Client: The target is a pyridoxamine 5'-phosphate oxidase N-terminal domain-containing protein, with this sequence: MTLSPALSALADESFVSLTTFRRSGVGVSTPVWISRDGTELIVTTPRKSGKVKRLRNDPRVTLVPCDRRGRVKEGAAVVEGSARIVSDEETVERLGKVFARKYRLEYRVFLFIEGIVTRGDRTRVMLRISDR

The starting antibody Fv is: VH: EVQLVQSGAEVKKPGSSVKVSCKASGYTFTDGAISWVRQAPGQGLEWMGEINPDYGKTYYAQKFQGRVTITADESTSTAYMELSSLRSEDTAVYYCARVPYDPDGYFDYWGQGTLVTVSS VL: NFMLTQPHSVSESPGKTVTISCTRSSGIIGGLDVQWYQQRPGSAPTTVIYRANKRPSGVPDRFSGSIDSSSNSASLTISGLKTEDEADYYCQSLDTSLISLVFGGGTKLTVL

Folding the sequences together gives this model.
Amino acid sequence: MTLSPALSALADESFVSLTTFRRSGVGVSTPVWISRDGTELIVTTPRKSGKVKRLRNDPRVTLVPCDRRGRVKEGAAVVEGSARIVSDEETVERLGKVFARKYRLEYRVFLFIEGIVTRGDRTRVMLRISDR
Amino acid sequence: EVQLVQSGAEVKKPGSSVKVSCKASGYTFTDGAISWVRQAPGQGLEWMGEINPDYGKTYYAQKFQGRVTITADESTSTAYMELSSLRSEDTAVYYCARVPYDPDGYFDYWGQGTLVTVSS
Amino acid sequence: NFMLTQPHSVSESPGKTVTISCTRSSGIIGGLDVQWYQQRPGSAPTTVIYRANKRPSGVPDRFSGSIDSSSNSASLTISGLKTEDEADYYCQSLDTSLISLVFGGGTKLTVL
Repeated sequence: MTLSPALSALADESFVSLTTFRRSGVGVSTPVWISRDGTELIVTTPRKSGKVKRLRNDPRVTLVPCDRRGRVKEGAAVVEGSARIVSDEETVERLGKVFARKYRLEYRVFLFIEGIVTRGDRTRVMLRISDR
Repeated sequence: EVQLVQSGAEVKKPGSSVKVSCKASGYTFTDGAISWVRQAPGQGLEWMGEINPDYGKTYYAQKFQGRVTITADESTSTAYMELSSLRSEDTAVYYCARVPYDPDGYFDYWGQGTLVTVSS
Repeated sequence: NFMLTQPHSVSESPGKTVTISCTRSSGIIGGLDVQWYQQRPGSAPTTVIYRANKRPSGVPDRFSGSIDSSSNSASLTISGLKTEDEADYYCQSLDTSLISLVFGGGTKLTVL
């Protein structure tokens, strides 16, 4: 029930590069906002994202601290984890408040930009990340 | 039942500072952010900045960067806005407003306003 | 940096419909992050529309909001106009580069 020290330390980061895996084993890395809810890390993502598709097949993830464009500092430690998709409306709403509490206006900026890109389709799910 | 009660009106001289308080009640203080908005006489609304009391995270409008300091005291459920190097143009009603931590959050409660008059 | 431009004043008769525009000078107004505030004389503002088209609890459904991407504007529409709707109205949006809130200049609504 307790996060490893490495996963727990990621909760203090703004962004991490989250890697999810294709059936081929090829990793796909994207920068994501990271936050903590209890003993797990959480990530918000569009329901129709490639991350969601890949995680349905393979729940393994890796995480490494990055900037908002996904640039990773040389020598940064790669952290292993497992992700599960949470899509029930009540839980997604509650976890959205966790992100808004940490970074209210930055999250608002993110949602503004996402609304433009998705043409208003803003259906989101949450990823809960724990130790394997 | 949620209330934001602000400190009373103040008359200040140019070059001085003012610190306006905003006491919250009727909710858990750390469950919402507090924003500060001012309105000069006969003018529109102007956002100054905001604090997340739980994290102490602050945001400042560029116009006020370096002159405004927004703080919160969790033990008294009170937010503060301090504006320094006052000028006559800073004469305004200063409002605090709460925004709950919701991705779709909005200013759902406002304080009554505090008139600050800057005159020589 | 951008400005939100509103008409200085609008007027209309009770029972009619009024629309108040809010035009963004640069950048895109889209993304559904526009708020509208009502301020009666001597009172603090109150939110009547958030996220472009949502109403807070207690705001009548005769208040509605919309975005028009082609004109880069938002609109507040008040149908079934009542004398109590006489107030100043402000739009507000988000400056994504400065991570800050920007208000429109305000519109005085007179109900004749």

What does the site look like?

Consultant: It is a mostly helical stretch of the target that mixes basic and hydrophobic side chains. All structures and outcomes here are computed, not measured. Numbering is sequential along each chain; binder residues carry VH or VL, and the rest are the target's.

Arg101 forms salt bridges with VH Asp31 and VH Asp54, Arg104 with VH Glu50, and Arg108 with VL Asp33. The third VL loop covers Leu105, Val109 and Phe112.

Client: Does VH Glu50Met hurt binding?

Consultant: Yes, predicted binding falls sharply. Methionine has similar reach to glutamate but no charge to pair with Arg104. The mutant cannot be placed reliably on the target, so blaming the missing salt bridge is an inference.

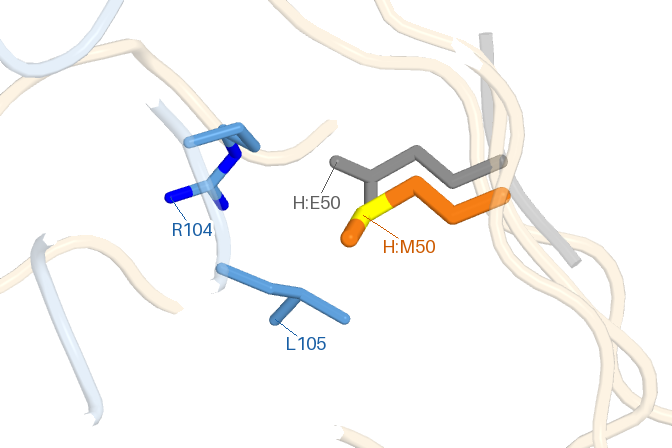
VH Glu50Met beside Arg104 and Leu105, with the old side chain gray, the new one orange and target residues blue. Only one of the repeated predictions is pictured each time, with dashes for its possible hydrogen bonds; some don't hold up in repeat predictions, and the text doesn't count them.

Client: For VH Ala33Glu/VL Asp33Trp, which way does binding move?

Consultant: Steeply downward in the prediction, with no dependable bound structure. Tryptophan cannot keep VL Asp33's salt bridge to Arg108, and glutamate may crowd the spot where VH Ala33 grazes Arg104. Either change could be responsible.

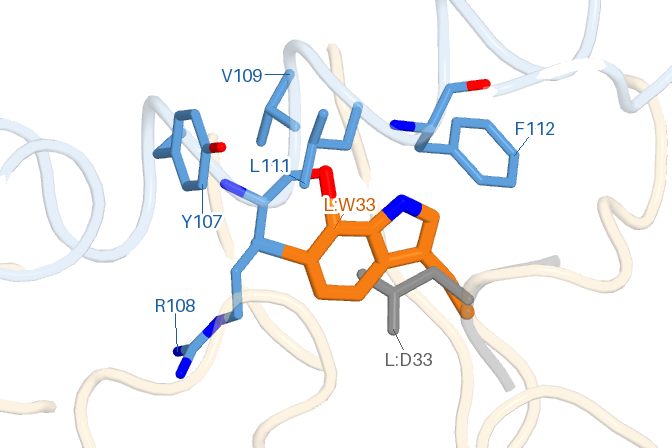
VL Asp33Trp near the target's Arg108, Val109 and Phe112.

Client: Would swapping the parent sequence for VH Glu50Gln/VL Gly31Ala improve our hit?

Consultant: No, it is a large predicted setback, and the binding geometry is uncertain. Glutamine keeps glutamate's shape without its charge, again suggesting that Arg104 needs an acid. However, VL Gly31 skims Phe112, Gly115 and Ile116, where an added methyl might also interfere.

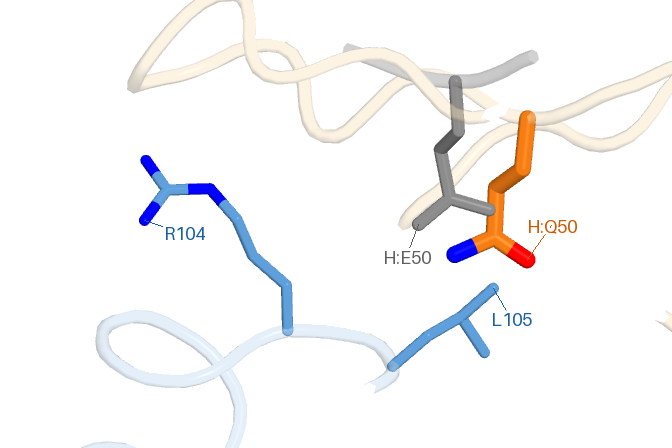
VH Glu50Gln beside the target's Arg104 and Leu105.

Client: Does VH Tyr59Lys/Tyr101Phe hurt binding?

Consultant: No, it is predicted to help, and this becomes the parent sequence. VH Lys59 still rests against Leu105 but gives up tyrosine's hydrogen bonds to Glu106 and the target backbone. VH Phe101 keeps the packing against Ala100 and Arg101 without a hydroxyl. Elsewhere, VH Glu50 gains contact with Leu105, VL Ile99 meets Glu106, and a like-charge approach between VH Asp102 and Glu93 disappears. This mutant alone cannot divide the credit.

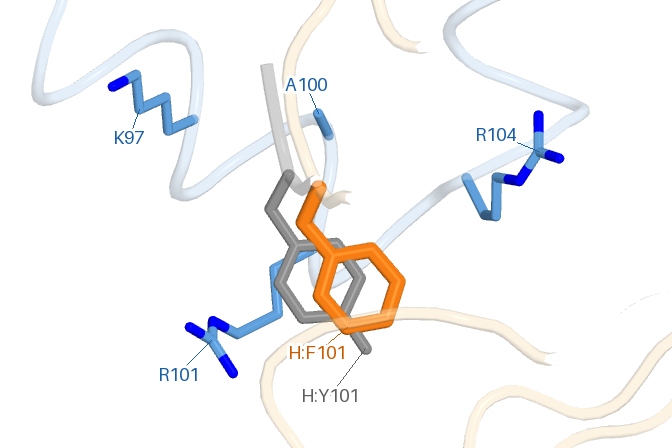
VH Tyr101Phe near the target's Ala100, Arg101 and Arg104.

Client: What direction does binding take with VH Glu50Trp/Pro103Asp?

Consultant: Far downward, as modelled, and no trustworthy complex emerges. Tryptophan removes Arg104's acidic partner. Aspartate puts a charge where VH Pro103 fits against Gly96, Lys97, Ala100 and Tyr107, and may also loosen the loop.

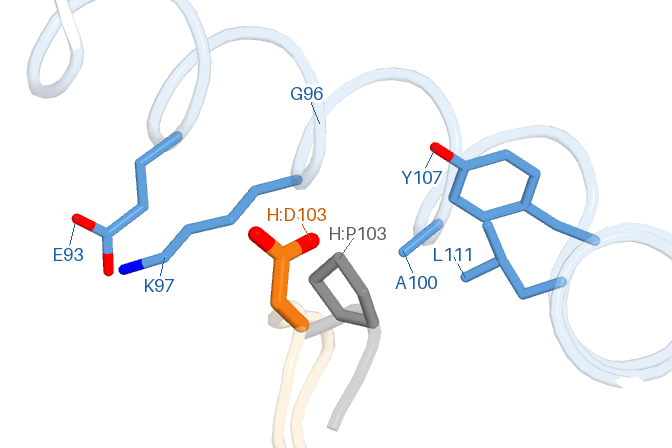
VH Pro103Asp, overlaid on the earlier design's pose, near the target's Gly96, Lys97, Ala100 and Tyr107.

Client: Would VH Ala33Trp/VL Ile29Leu improve on the parent sequence?

Consultant: No, predicted binding is much weaker, with no reliable placement. VH Ala33 only brushes Arg104, as VL Ile29 does Phe112. Tryptophan may be too bulky beside that arginine, though the leucine cannot be cleared of blame.

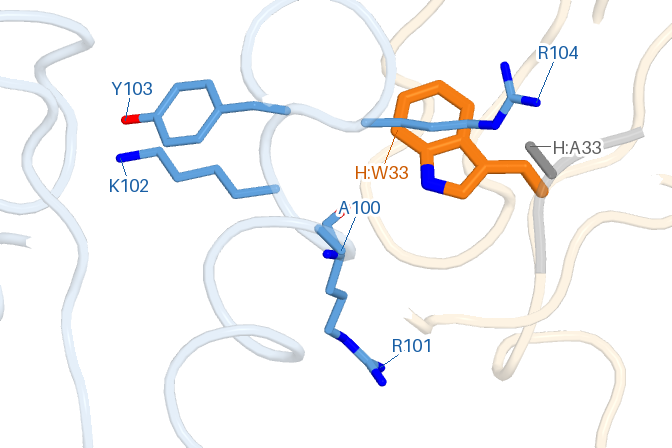
VH Ala33Trp beside the target's stretch from Ala100 to Arg104.

Client: Does VH Tyr55Arg/Lys59Tyr weaken binding?

Consultant: No, predicted binding is essentially unchanged, and the parent sequence stays. VH Tyr59 regains hydrogen bonds to Glu106 and the Leu105 backbone. VH Arg55 merely grazes Lys102, whereas the ring it replaces lies against both Arg101 and Lys102. The effects may cancel, or both may be small.

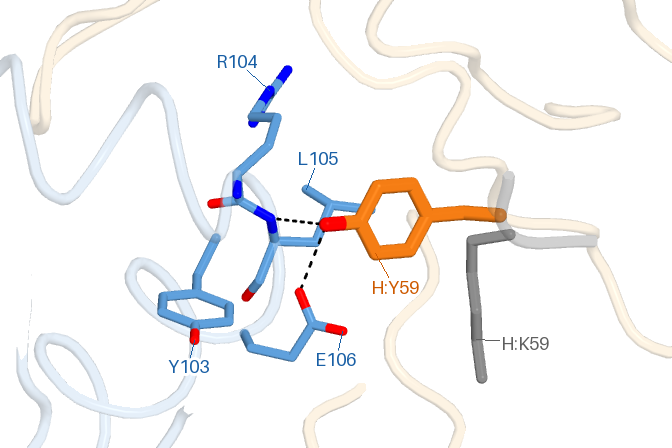
VH Lys59Tyr near the target's Arg104, Leu105 and Glu106.

Client: For VH Asp31Glu/Asp102Tyr, which way does binding go?

Consultant: Sharply downward, by prediction. VH Glu31 keeps the charge yet loses the salt bridge to Arg101, suggesting that length matters. VH Tyr102 still touches Lys97 but cannot form aspartate's salt bridge with it. The VH Lys57 bridge to Glu106 and the VL Gln35 hydrogen bond to Arg108 also disappear.

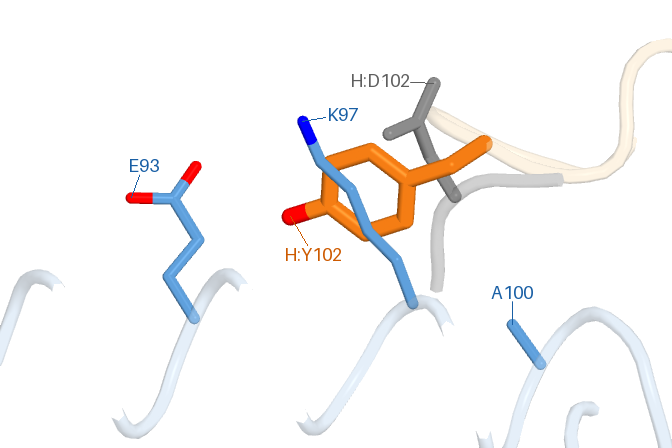
VH Asp102Tyr near the target's Glu93, Lys97 and Ala100.

Client: Would switching to VH Asp104Tyr improve our hit?

Consultant: Yes, it is a predicted improvement and is carried forward. The aspartate only skims Arg108, and the tyrosine skims Arg108 and Leu111. A ring may suit that partly hydrophobic edge, but such light contacts do not really explain the gain.

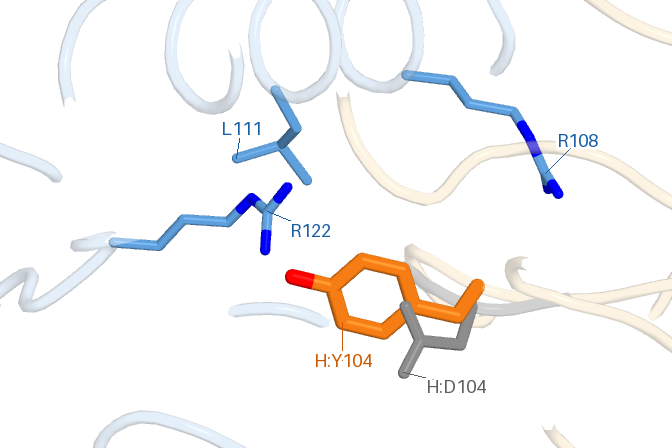
VH Asp104Tyr near the target's Arg108, Leu111 and Arg122.

Client: Does VH Phe101Tyr hurt binding?

Consultant: Yes, predicted binding weakens. The ring keeps Arg101 but loses Ala100, and packing elsewhere against Leu105, Arg108 and Ile116 slips. This lone reversal isolates the hydroxyl, which may be costly to bury, and suggests that VH Phe101 contributes to the earlier paired gain.

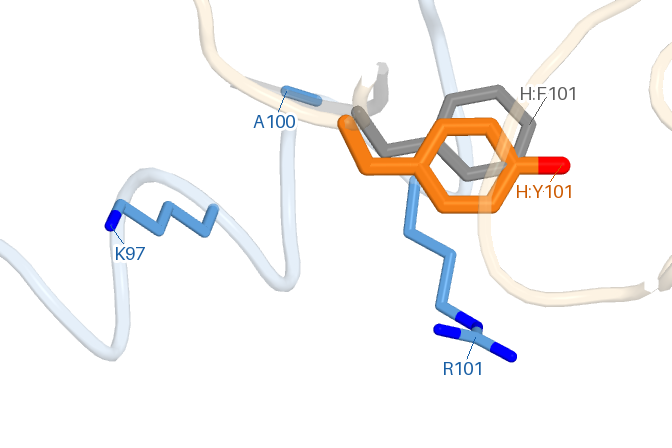
VH Phe101Tyr beside the target's Lys97, Ala100 and Arg101.

Client: Which direction does VH Asp31Trp/VL Ile28Trp send binding?

Consultant: A long way downward in the prediction. VH Trp31 lies against Arg101 in place of a salt bridge, and VH Thr30 loses its backbone hydrogen bond to that arginine. VL Trp28 touches Ile116 just as isoleucine does. The polar losses are the likelier cause, though neither change is isolated.

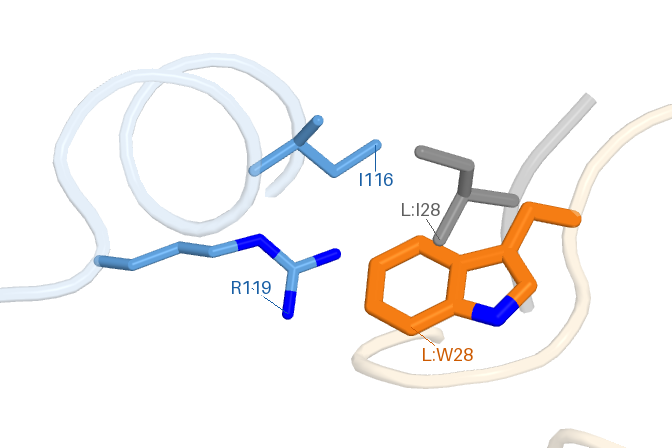
VL Ile28Trp near the target's Ile116 and Arg119.

Client: Would replacing the parent sequence with VH Tyr55Asp/VL Leu32Lys improve our hit?

Consultant: Yes, computed binding improves, and both changes are kept. VH Asp55 gives up the ring's packing and just brushes Lys102, while VL position 32 has no stable target contact before or after. Packing shifts elsewhere: VH Ala33 takes over from VH Glu50 and VH Val99 against Arg104, VH Asp54 settles against Arg101, and VH Pro103 reaches Leu111. An acid may suit these basic surroundings, but the direct contacts leave the cause unclear.

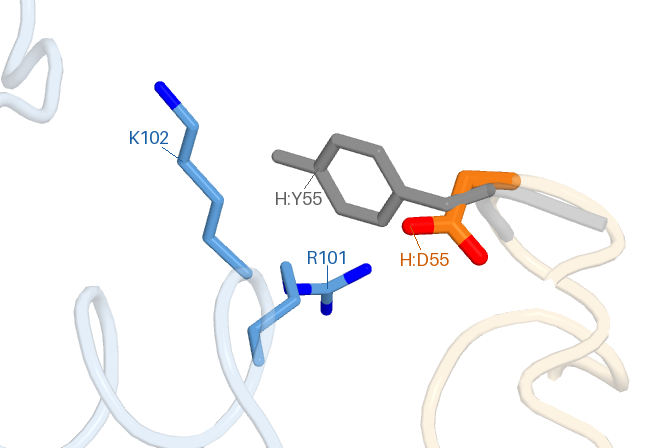
VH Tyr55Asp beside the target's Arg101 and Lys102.

Client: Does VH Phe101Tyr/Gly105Asp harm binding?

Consultant: Yes, it is expected to bind less well. VH Asp105 gains a salt bridge to Arg104 and touches Leu105, but glycine's backbone hydrogen bond to Arg108 is gone, and VH Pro103 leaves Gly96 and Lys97. VH Tyr101 keeps the ring's contacts with Arg101 and Arg104. Since that tyrosine is unfavorable alone, the aspartate's share is uncertain.

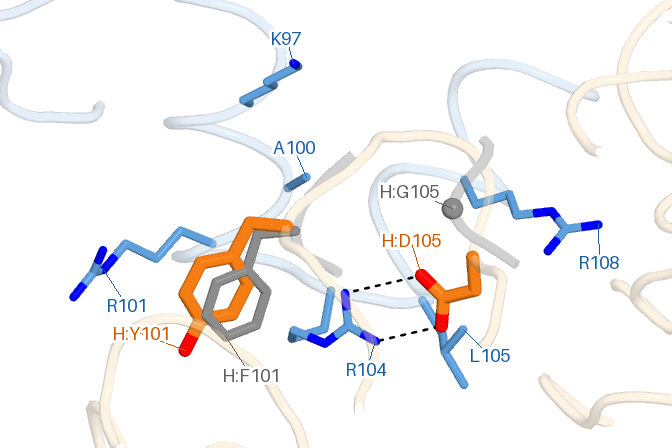
VH Phe101Tyr/Gly105Asp near the target's Arg101, Arg104, Leu105 and Arg108.

Client: For VH Glu50Gln/Phe101Asp, how does binding shift?

Consultant: Strongly downward, as modelled. VH Gln50 keeps Leu105 but loses the Arg104 salt bridge. VH Asp101 bridges to both Arg101 and Arg104, yet VH Pro103 loses Gly96 and Lys97, and VL Ile28 loses Ile116. New ion pairs apparently cannot replace the original acid and ring together.

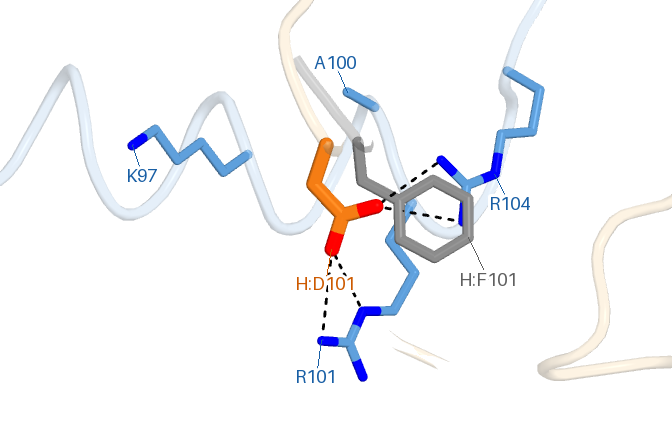
VH Phe101Asp near the target's Lys97, Arg101 and Arg104.

Client: Would moving to VH Gly105Leu improve our hit?

Consultant: No, it is a major predicted setback. Leucine touches Leu105 and Arg108 but forfeits the backbone hydrogen bond to Arg108, while packing elsewhere against Gly96, Arg101 and Arg104 is lost. Aspartate here loses the same bond, so the loop probably needs glycine's small size or backbone freedom.

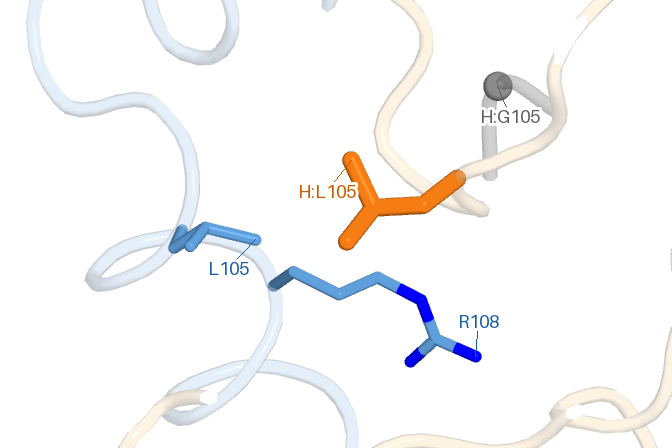
VH Gly105Leu beside the target's Leu105 and Arg108.

Client: Which design comes out best overall?

Consultant: The one carrying VH Tyr55Asp/Tyr59Lys/Tyr101Phe/Asp104Tyr and VL Leu32Lys. It has a confidently modelled interface and is predicted to bind far better than the start. Its sequence is: VH: EVQLVQSGAEVKKPGSSVKVSCKASGYTFTDGAISWVRQAPGQGLEWMGEINPDDGKTKYAQKFQGRVTITADESTSTAYMELSSLRSEDTAVYYCARVPFDPYGYFDYWGQGTLVTVSS VL: NFMLTQPHSVSESPGKTVTISCTRSSGIIGGKDVQWYQQRPGSAPTTVIYRANKRPSGVPDRFSGSIDSSSNSASLTISGLKTEDEADYYCQSLDTSLISLVFGGGTKLTVL

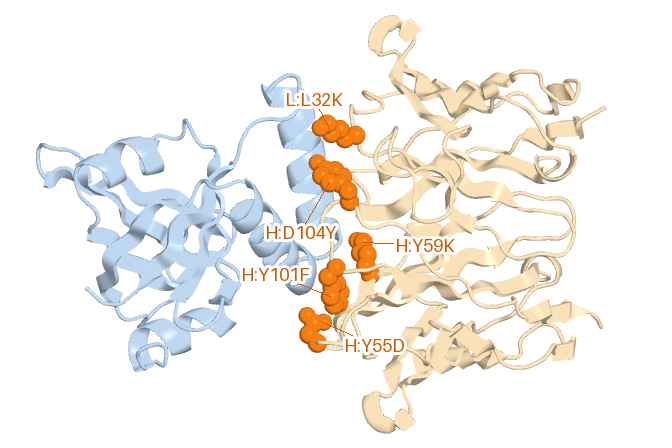
The whole final complex, with the target pale blue, the binder pale orange and side chains that differ from the start as orange spheres.

Client: What does this target want from a binder?

Consultant: The predictions favor well-placed acids facing its arginines: VH Asp31 and VH Asp54 for Arg101, VH Glu50 for Arg104, and VL Asp33 for Arg108. In the third VH loop, they favor the plain aromatic ring of VH Phe101, the compact VH Pro103 against the helical surface, and VH Gly105 with its backbone bond to Arg108. VH Trp47, VL Leu94, VL Thr96 and VL Ile99 supply largely nonpolar cover for the Leu105, Val109 and Phe112 patch, and VL Ile28 does so for Ile116.

There appears to be room for variation at VH positions 55, 59 and 104 and VL position 32. The predictions argue against removing the central acids, adding a hydroxyl to VH Phe101 or giving VH Gly105 a side chain. With less certainty, because the changes come in pairs, they also discourage lengthening VH Asp31 or enlarging VH Ala33.